# Fitting a minibinder to an oily patch with a charged rim

How do you cover a hydrophobic patch without stranding the charges around it? Our target, a type IV restriction endonuclease Mrr domain-containing protein from Clostridium perfringens, presents phenylalanines and leucines bordered by aspartates and lysines. Burying the first group is favorable, while taking water from the second usually calls for polar partners.

All structures and binding effects here are computed, not measured.

Target: MDDLDDRDFEIFCAEVFKKQGFKVFLTQETGDYGRDLIINDNIYVECKKFDENNSVGRPILQKLLGAMDMFNIEKGIVITTGKYSNTAKEAAKMSGKLILWDSKDLFKFLMADKKKAQKMIYR

Starting 90-residue binder: MDSEKLSRLFFIVFLVYKAVIRAKKKKGRKSKDKYTDENGNKYEVEYEGGKVIVNVNGIIFEFPIDEHIKDLKSLFNLFMKKFDKKEELQ

Predicted complex (target, then binder):
């Protein structure tokens, strides 16, 4: 119950990906190794709504990267309604496997035509 | 559109979508929600009877919403027009 708003954000993000033509699996609320969505069976997504610390930090990214490693996934996306710390940005750059989105990126993705939306994911 | 305006638009649409979906799960009953984002912007959203009232930092929007909720792009376009108009009057 304490994660109800977080779940709502996860569902919203899932709907955005569905609208853009991606296959989306919305994971269970617990026990899912820090991944909220699975896109096209091979991209893991973590949705972090409203971080009270104002920044998504490295631990969140490391948790997602751990899940990706466990299941042999080469691409992950983090989506936040807040901001990323400098250390999180550095970790994503060093990993080379993560796309970091804020609310503006998610909006641009939703409003893009489907061809551009594919390019935003598969660069 | 500037970065802060785009962010406020996103939160308005997200919160309206959430309020309407939750209200429809309760057989069309009233839904009300509040949120403060990381920049201190305060949002209040109320849905009842096919209309939504949105208050962003004291600026109030009221309009029928049910035709737009089925399509997120339509919802964003609606609020983009309404929000731009209200911002010009500030």
């Amino acid at each position: 119950m304490d994660d109800l708003d977080d779940r709502d954000f996860e569902i919203f993000c899932a709907e955005v990906f569905k609208k853009q033509g991606f296959k989306v699996f919305l994971t269970q609320e617990t026990g899912d190794y820090g991944r909220d969505l699975i896109i096209n069976d091979n991209i893991y997504v973590e949705c972090k709504k409203f971080d009270e610390n104002n920044s998504v930090g490295r631990p969140i990214l490391q948790k997602l990267l751990g899940a990706m490693d466990m299941f042999n996934i080469e691409k992950g996306i983090v989506i936040t309604t807040g901001k990323y710390s400098n250390t999180a940005k550095e970790a994503a750059k060093m990993s080379g496997k993560l796309i970091l989105w804020d609310s503006k990126d998610l909006f641009k993705f939703l409003m893009a035509d489907k061809k551009k939306a594919q390019k935003m994911i598969y660069r | 559109m500037d970065s802060e305006k785009l962010s406020r638009l996103f939160f308005i649409v997200f919160l309206v979508y959430k309020a309407v979906i939750r209200a429809k799960k309760k057989k069309g009953r009233k839904s009300k929600d509040k949120y403060t984002d990381e920049n201190g912007n305060k949002y209040e959203v109320e849905y009842e009877g096919g209309k939504v009232i949105v208050n962003v930092n004291g600026i109030i929007f009221e309009f029928p919403i049910d035709e737009h909720i089925k399509d997120l792009k339509s919802l964003f376009n609606l609020f983009m027009k309404k929000f731009d108009k209200k911002e010009e009057l500030q």

Each design mutates the best binder so far, the parent sequence, and is compared with it.

## The acidic edge and the second helix

Lys18Asn + Leu72Tyr + Met80Leu is a predicted setback. In the parent, first-helix Lys18 forms salt bridges with target Asp5 and Asp8. On the second helix, Leu72 meets target Phe12 and Leu110, and Met80 meets target Phe107. The variant has no reliable placement, so blame is hard to assign.

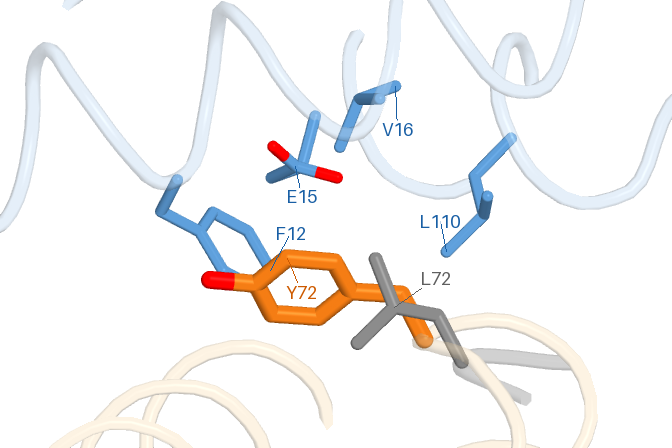
Leu72Tyr, overlaid on the parent's pose near target Phe12 and Leu110, with the old side chain gray, the new one orange and target residues blue. Only one of the repeated predictions is pictured each time, with dashes for its possible hydrogen bonds; the text counts only contacts that most of the models share.

Arg22Leu + Glu38Ser appears to impair modeled binding. First-helix Arg22 also pairs with target Asp5 and Asp8, while loop residue Glu38 rests against target Gly82 and Lys83. Losing the arginine's charge may hurt, but no trustworthy pose emerges to check this.

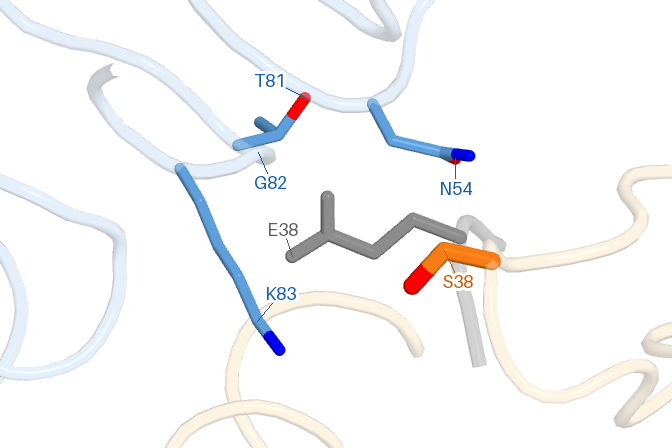
Glu38Ser, overlaid on the parent's pose near target Gly82 and Lys83.

Lys18His pushes predicted binding downward, again leaving the pose uncertain. Histidine is shorter and mostly uncharged, which suggests that this parent relies on the lysine's salt bridges.

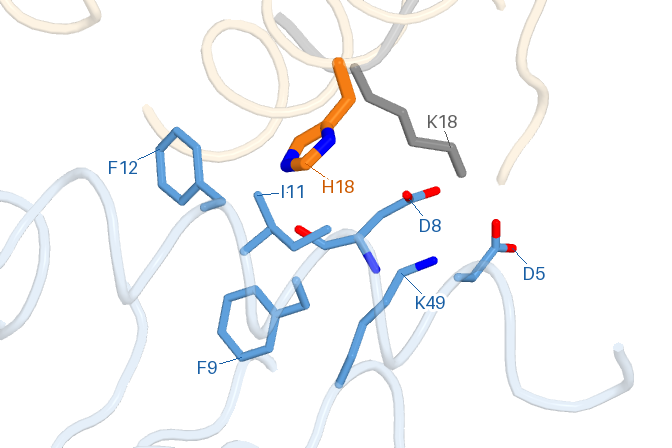
Lys18His, overlaid on the parent's pose near target Asp5 and Asp8.

With Phe76Leu, predicted binding improves greatly. The second-helix phenylalanine lay against target Phe107, Leu110 and Met111, whereas leucine meets Lys19 and Leu110. On the first helix, Ser7 gains a hydrogen bond to target Ser103, Phe10 reaches target Phe107, and Val13 reaches target Phe12. Some contacts go, including Arg22's bridge to target Asp5, but the smaller side chain may let both helices settle better. Leu76 stays.

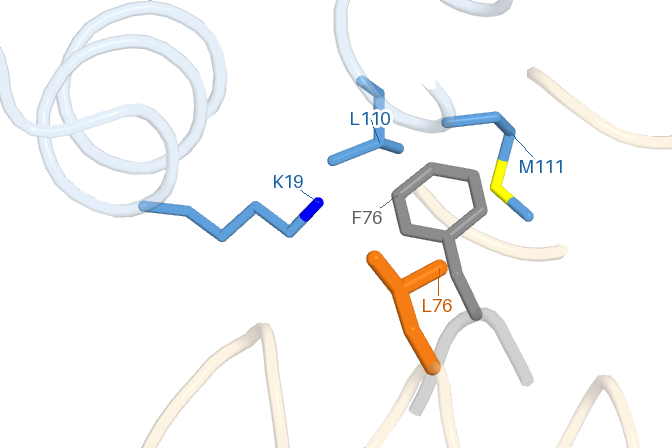
Phe76Leu, with the old binder overlaid on the new pose, beside target Lys19, Leu110 and Met111.

## Along the first helix

Ser3Glu + Gly28Leu is predicted to enhance affinity, and both carry forward. Like the serine, Glu3 sits against target Lys104 at the start of the helix, where a negative charge plausibly suits the basic surroundings. Loop position 28 makes no lasting target contact with either residue, so the contacts leave the gain largely unexplained.

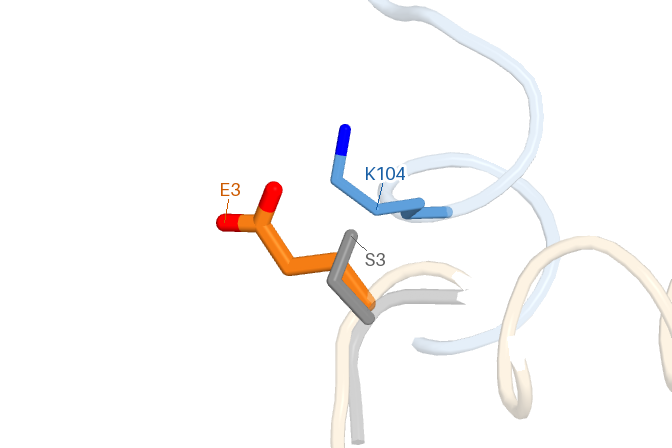
Ser3Glu beside target Lys104.

Phe14Tyr + Lys18Met + Glu38Gln appears to weaken modeled binding. Tyr14 keeps the phenylalanine's contacts with target Leu4, Phe9 and Phe12 but loses Asp8. Lys18, by now simply resting on target Leu4 and Asp8, gives way to a methionine that also reaches Ile11 and Phe12. Gln38 keeps the glutamate's neighbors. The tyrosine hydroxyl may fit poorly in this oily spot, though it is not tested alone.

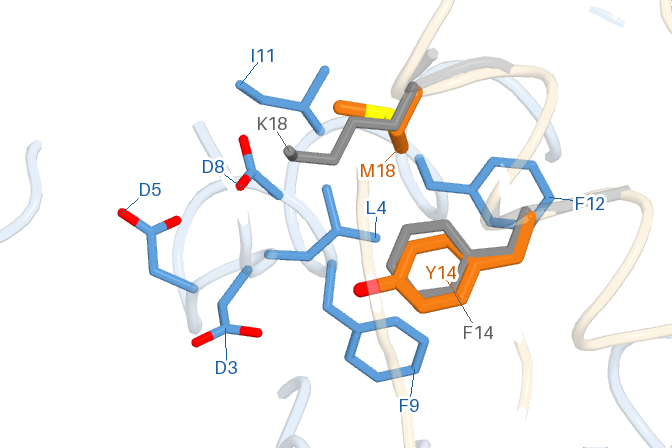
Phe14Tyr + Lys18Met among target Leu4, Asp8, Phe9 and Phe12.

Phe10Gly + Lys18Ile + Glu38Gln is a predicted step backward. Phe10 spans target Phe9, Phe12, Thr81, Ser103, Leu106 and Phe107, while glycine only grazes Ser103 and Phe107. Ile18 retains the lysine's contacts, and Gln38 adds a hydrogen bond to the backbone of target Lys83. The pose shifts, perhaps because glycine loosens the helix.

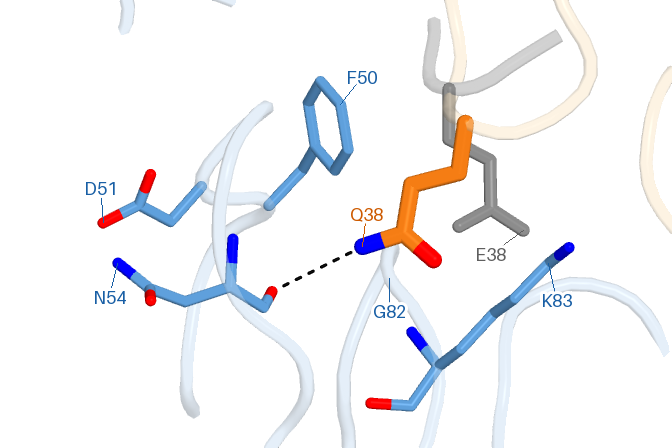
Glu38Gln near target Phe50, Gly82 and Lys83.

Phe10Met lowers predicted binding. Methionine keeps target Phe12, Leu106 and Phe107 and adds Leu110, but gives up Phe9, Thr81 and Ser103. Binder Arg22 also loses its bridge to target Asp8. A flexible chain may seat the helix differently, so being hydrophobic is apparently not enough.

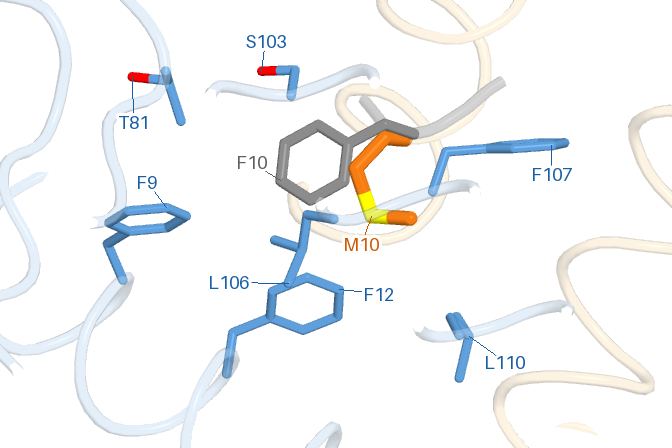
Phe10Met among target Phe9, Phe12, Leu106, Phe107 and Leu110.

## The strand and the basic edge

With Lys18Ile + Tyr35Ser + Glu38Gln, modeled binding improves, and all three join the parent sequence. On the binder's first strand, Tyr35 leaned on target Asp2 and Leu4. Serine keeps Leu4 and hydrogen-bonds to Asp2, a natural pairing of small hydroxyl and carboxylate. Ile18 still meets target Leu4 and Asp8, and Gln38 meets Phe50 and Gly82. Binder Arg22 gains a hydrogen bond to the backbone of target Asp3, and binder Asp71 a salt bridge to target Lys19.

Ile18 and Gln38 also accompanied Gly10, so that earlier loss could reflect the glycine, the absence of Ser35, or both.

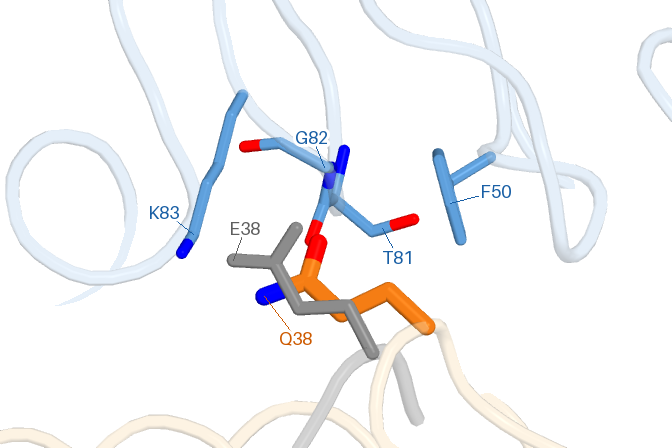
Glu38Gln beside target Phe50, Gly82 and Lys83.

Leu6Met + Ile21Lys is predicted to leave affinity about the same. Met6 extends the leucine's contacts with target Lys104 and Phe107 to Lys108, while position 21, farther along the first helix, stays clear of the target. Binder Lys73 loses touch with target Lys19 and Leu110, possibly offsetting the extra reach. Neither mutation is kept.

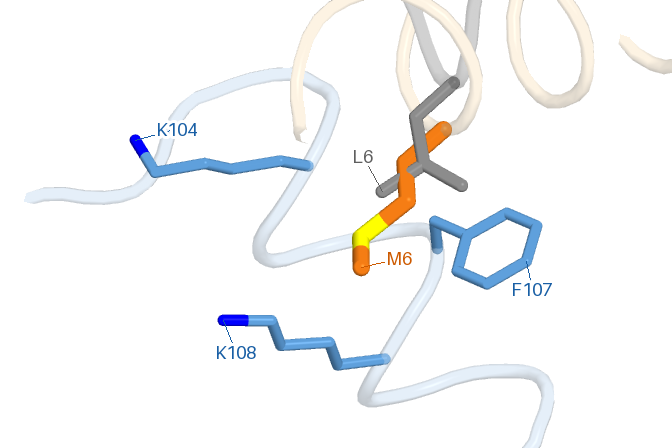
Leu6Met beside target Lys104, Phe107 and Lys108.

Leu6Met + Phe11Asp + Ile12Leu appears to enhance modeled binding, giving a new parent. Met6 again reaches target Lys108. Phe11 lay against target Leu4, but Asp11 hydrogen-bonds to target Ser103, and binder position 12 stays off the interface. Binder Glu3 now bridges to target Lys108, and Ser7 bonds to the backbone of target Lys104. Since Met6 brought no gain in its previous pairing, this polar network is a plausible cause, though no mutation is isolated.

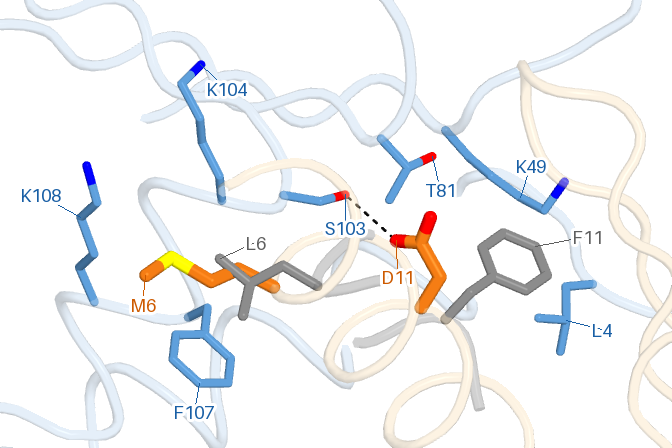
Leu6Met + Phe11Asp near target Leu4, Ser103, Phe107 and Lys108.

Glu3Arg + Gln38Ala + Asp71Trp is a large predicted setback, with no dependable pose. It removes the acids that pair Glu3 with target Lys108 and loop residue Asp71 with target Lys19, and trims the side chain lying on target Phe50, Gly82 and Lys83. An arginine beside the target's lysines probably adds repulsion.

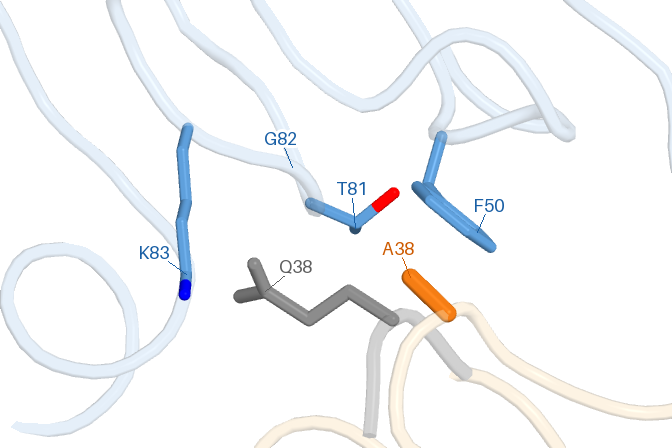
Gln38Ala, overlaid on the parent's pose near target Phe50, Gly82 and Lys83.

## The target's N-terminus and aromatic center

Arg22Lys + Lys32Ser reduces predicted binding. Lys22 preserves the salt bridge to target Asp8 but loses the arginine's hydrogen bond to the backbone of target Asp3. Strand position 32 only brushes Asp3 either way, and binder Thr36 loses its backbone hydrogen bond to target Asp2. Arginine's branched tip may matter because it can hold two partners.

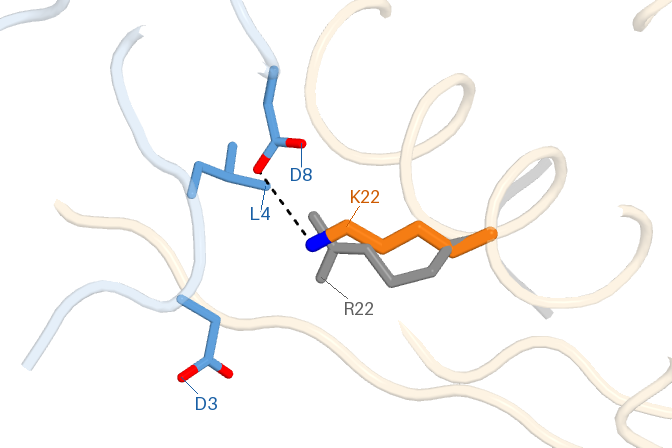
Arg22Lys beside target Asp3, Leu4 and Asp8.

Phe10Ala pushes predicted binding neither up nor down, and the parent stays. Alanine keeps target Ser103 and Phe107 but loses Phe12, Val16 and Leu106, while binder Phe14 picks up target Thr81. The ring is evidently dispensable in this parent. Alanine favors helices more than glycine and is less flexible than methionine, but those were tried in an earlier parent, so the comparison is loose.

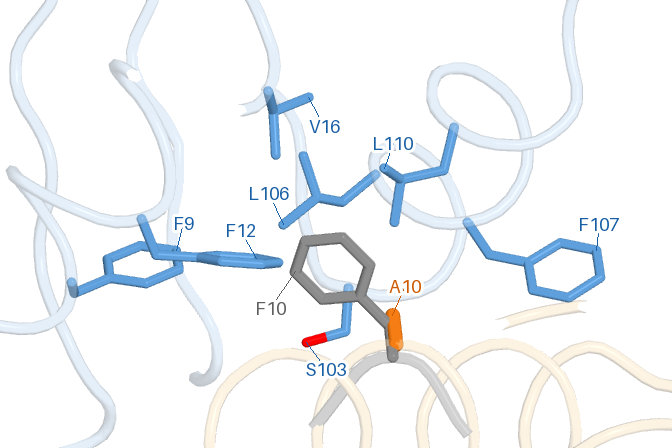
Phe10Ala among target Phe12, Val16, Ser103, Leu106 and Phe107.

With Asp33Pro, modeled binding deteriorates sharply. The strand's aspartate sits near the like charge of target Asp3, which proline scarcely contacts. Yet binder Lys34 loses target Met1, and Thr36 loses its backbone bond to target Asp2. Proline restricts the backbone and lacks an amide hydrogen, so strand distortion probably outweighs any relief from repulsion.

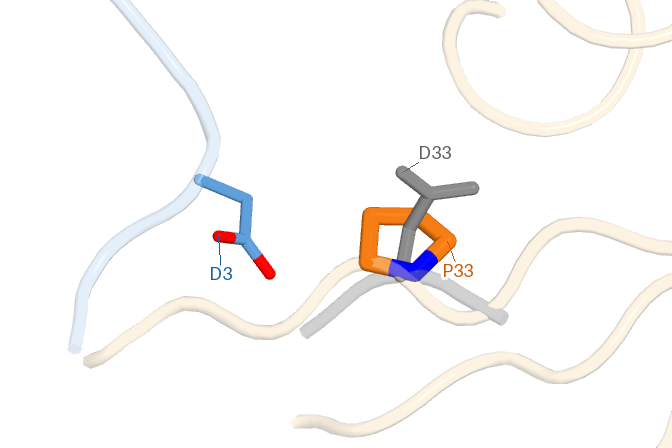
Asp33Pro beside target Asp3.

Leu9Ile + Phe14Gln + Asn77Ile is predicted to lower affinity severely, and yields no convincing pose. In the parent, first-helix Leu9 touches target Phe107, second-helix Asn77 skims target Met111, and Phe14 covers target Leu4, Asp8, Phe9, Phe12 and Lys49. As with tyrosine, added polarity at 14 is a suspect, though the two isoleucines could contribute.

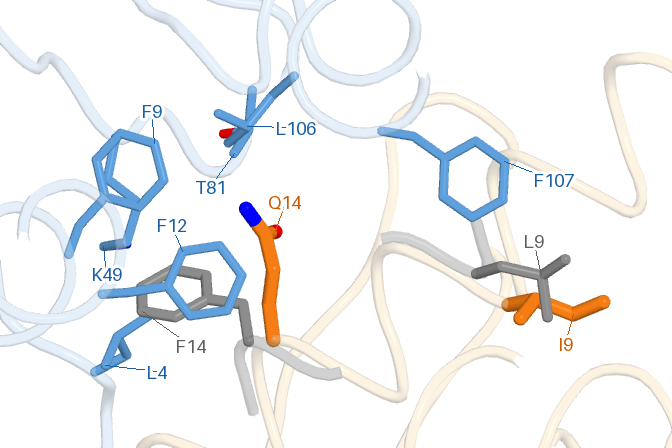
Phe14Gln + Leu9Ile near target Leu4, Phe9, Phe12 and Phe107.

Met1Val + Val13Phe appears to impair modeled binding greatly. Valine at the binder's N-terminus loses the methionine's contact with target Phe107. Phe13 reaches beyond target Phe12 to Phe107 and Leu110, but Glu3's salt bridge and Ser7's hydrogen bond both disappear. The larger ring may wedge the first helix out of position.

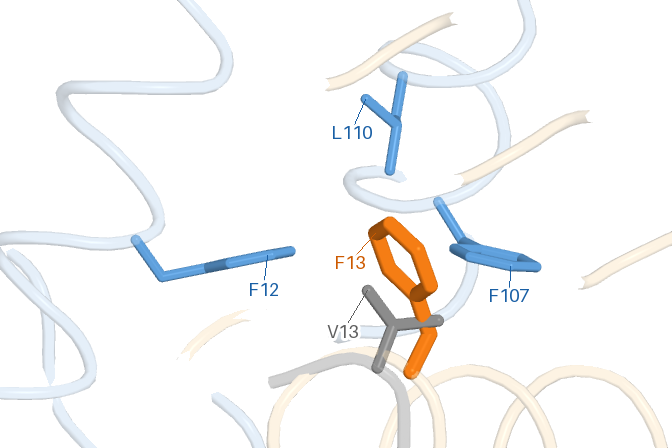
Val13Phe among target Phe12, Phe107 and Leu110.

## What this surface asks for

The best design overall is the parent formed by Leu6Met + Phe11Asp + Ile12Leu. It also carries Ser3Glu, Lys18Ile, Gly28Leu, Tyr35Ser, Glu38Gln and Phe76Leu, and is predicted, with a confident interface, to bind far better than the start.

Final binder: MDEEKMSRLFDLVFLVYIAVIRAKKKKLRKSKDKSTDQNGNKYEVEYEGGKVIVNVNGIIFEFPIDEHIKDLKSLLNLFMKKFDKKEELQ

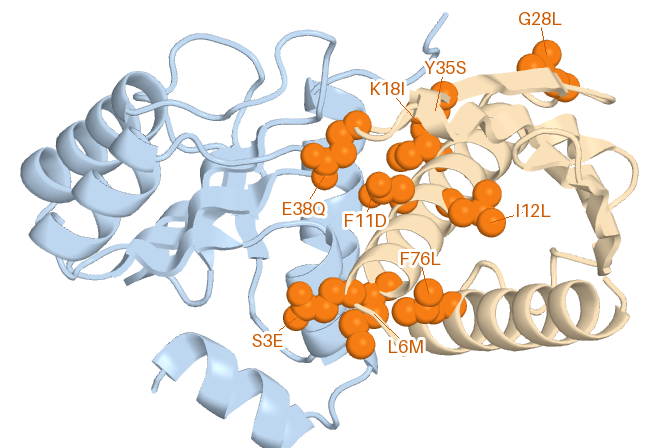
The final complex, with the target pale blue, the binder pale orange and side chains that differ from the start as orange spheres.

The predictions favor well-fitted hydrophobic side chains over target Phe12, Phe107 and Leu110: binder Phe14, a compact Val13, and leucines at 72 and 76. Leu76 has the clearest support, having been tested alone. Position 10 accepts phenylalanine or alanine in the final setting.

At the rim they favor, mostly on evidence from combined mutations, acids at binder positions 3 and 71 facing target Lys108 and Lys19, and Asp11 facing target Ser103. Binder Arg22 and Ser35 engage the target's acidic N-terminal stretch, and with them in place Ile18 can stand in for lysine.

They disfavor proline at binder position 33 and methionine at 10. More tentatively, they warn against glycine at 10, bulk at 13, polarity at 14 and positive charge at 3.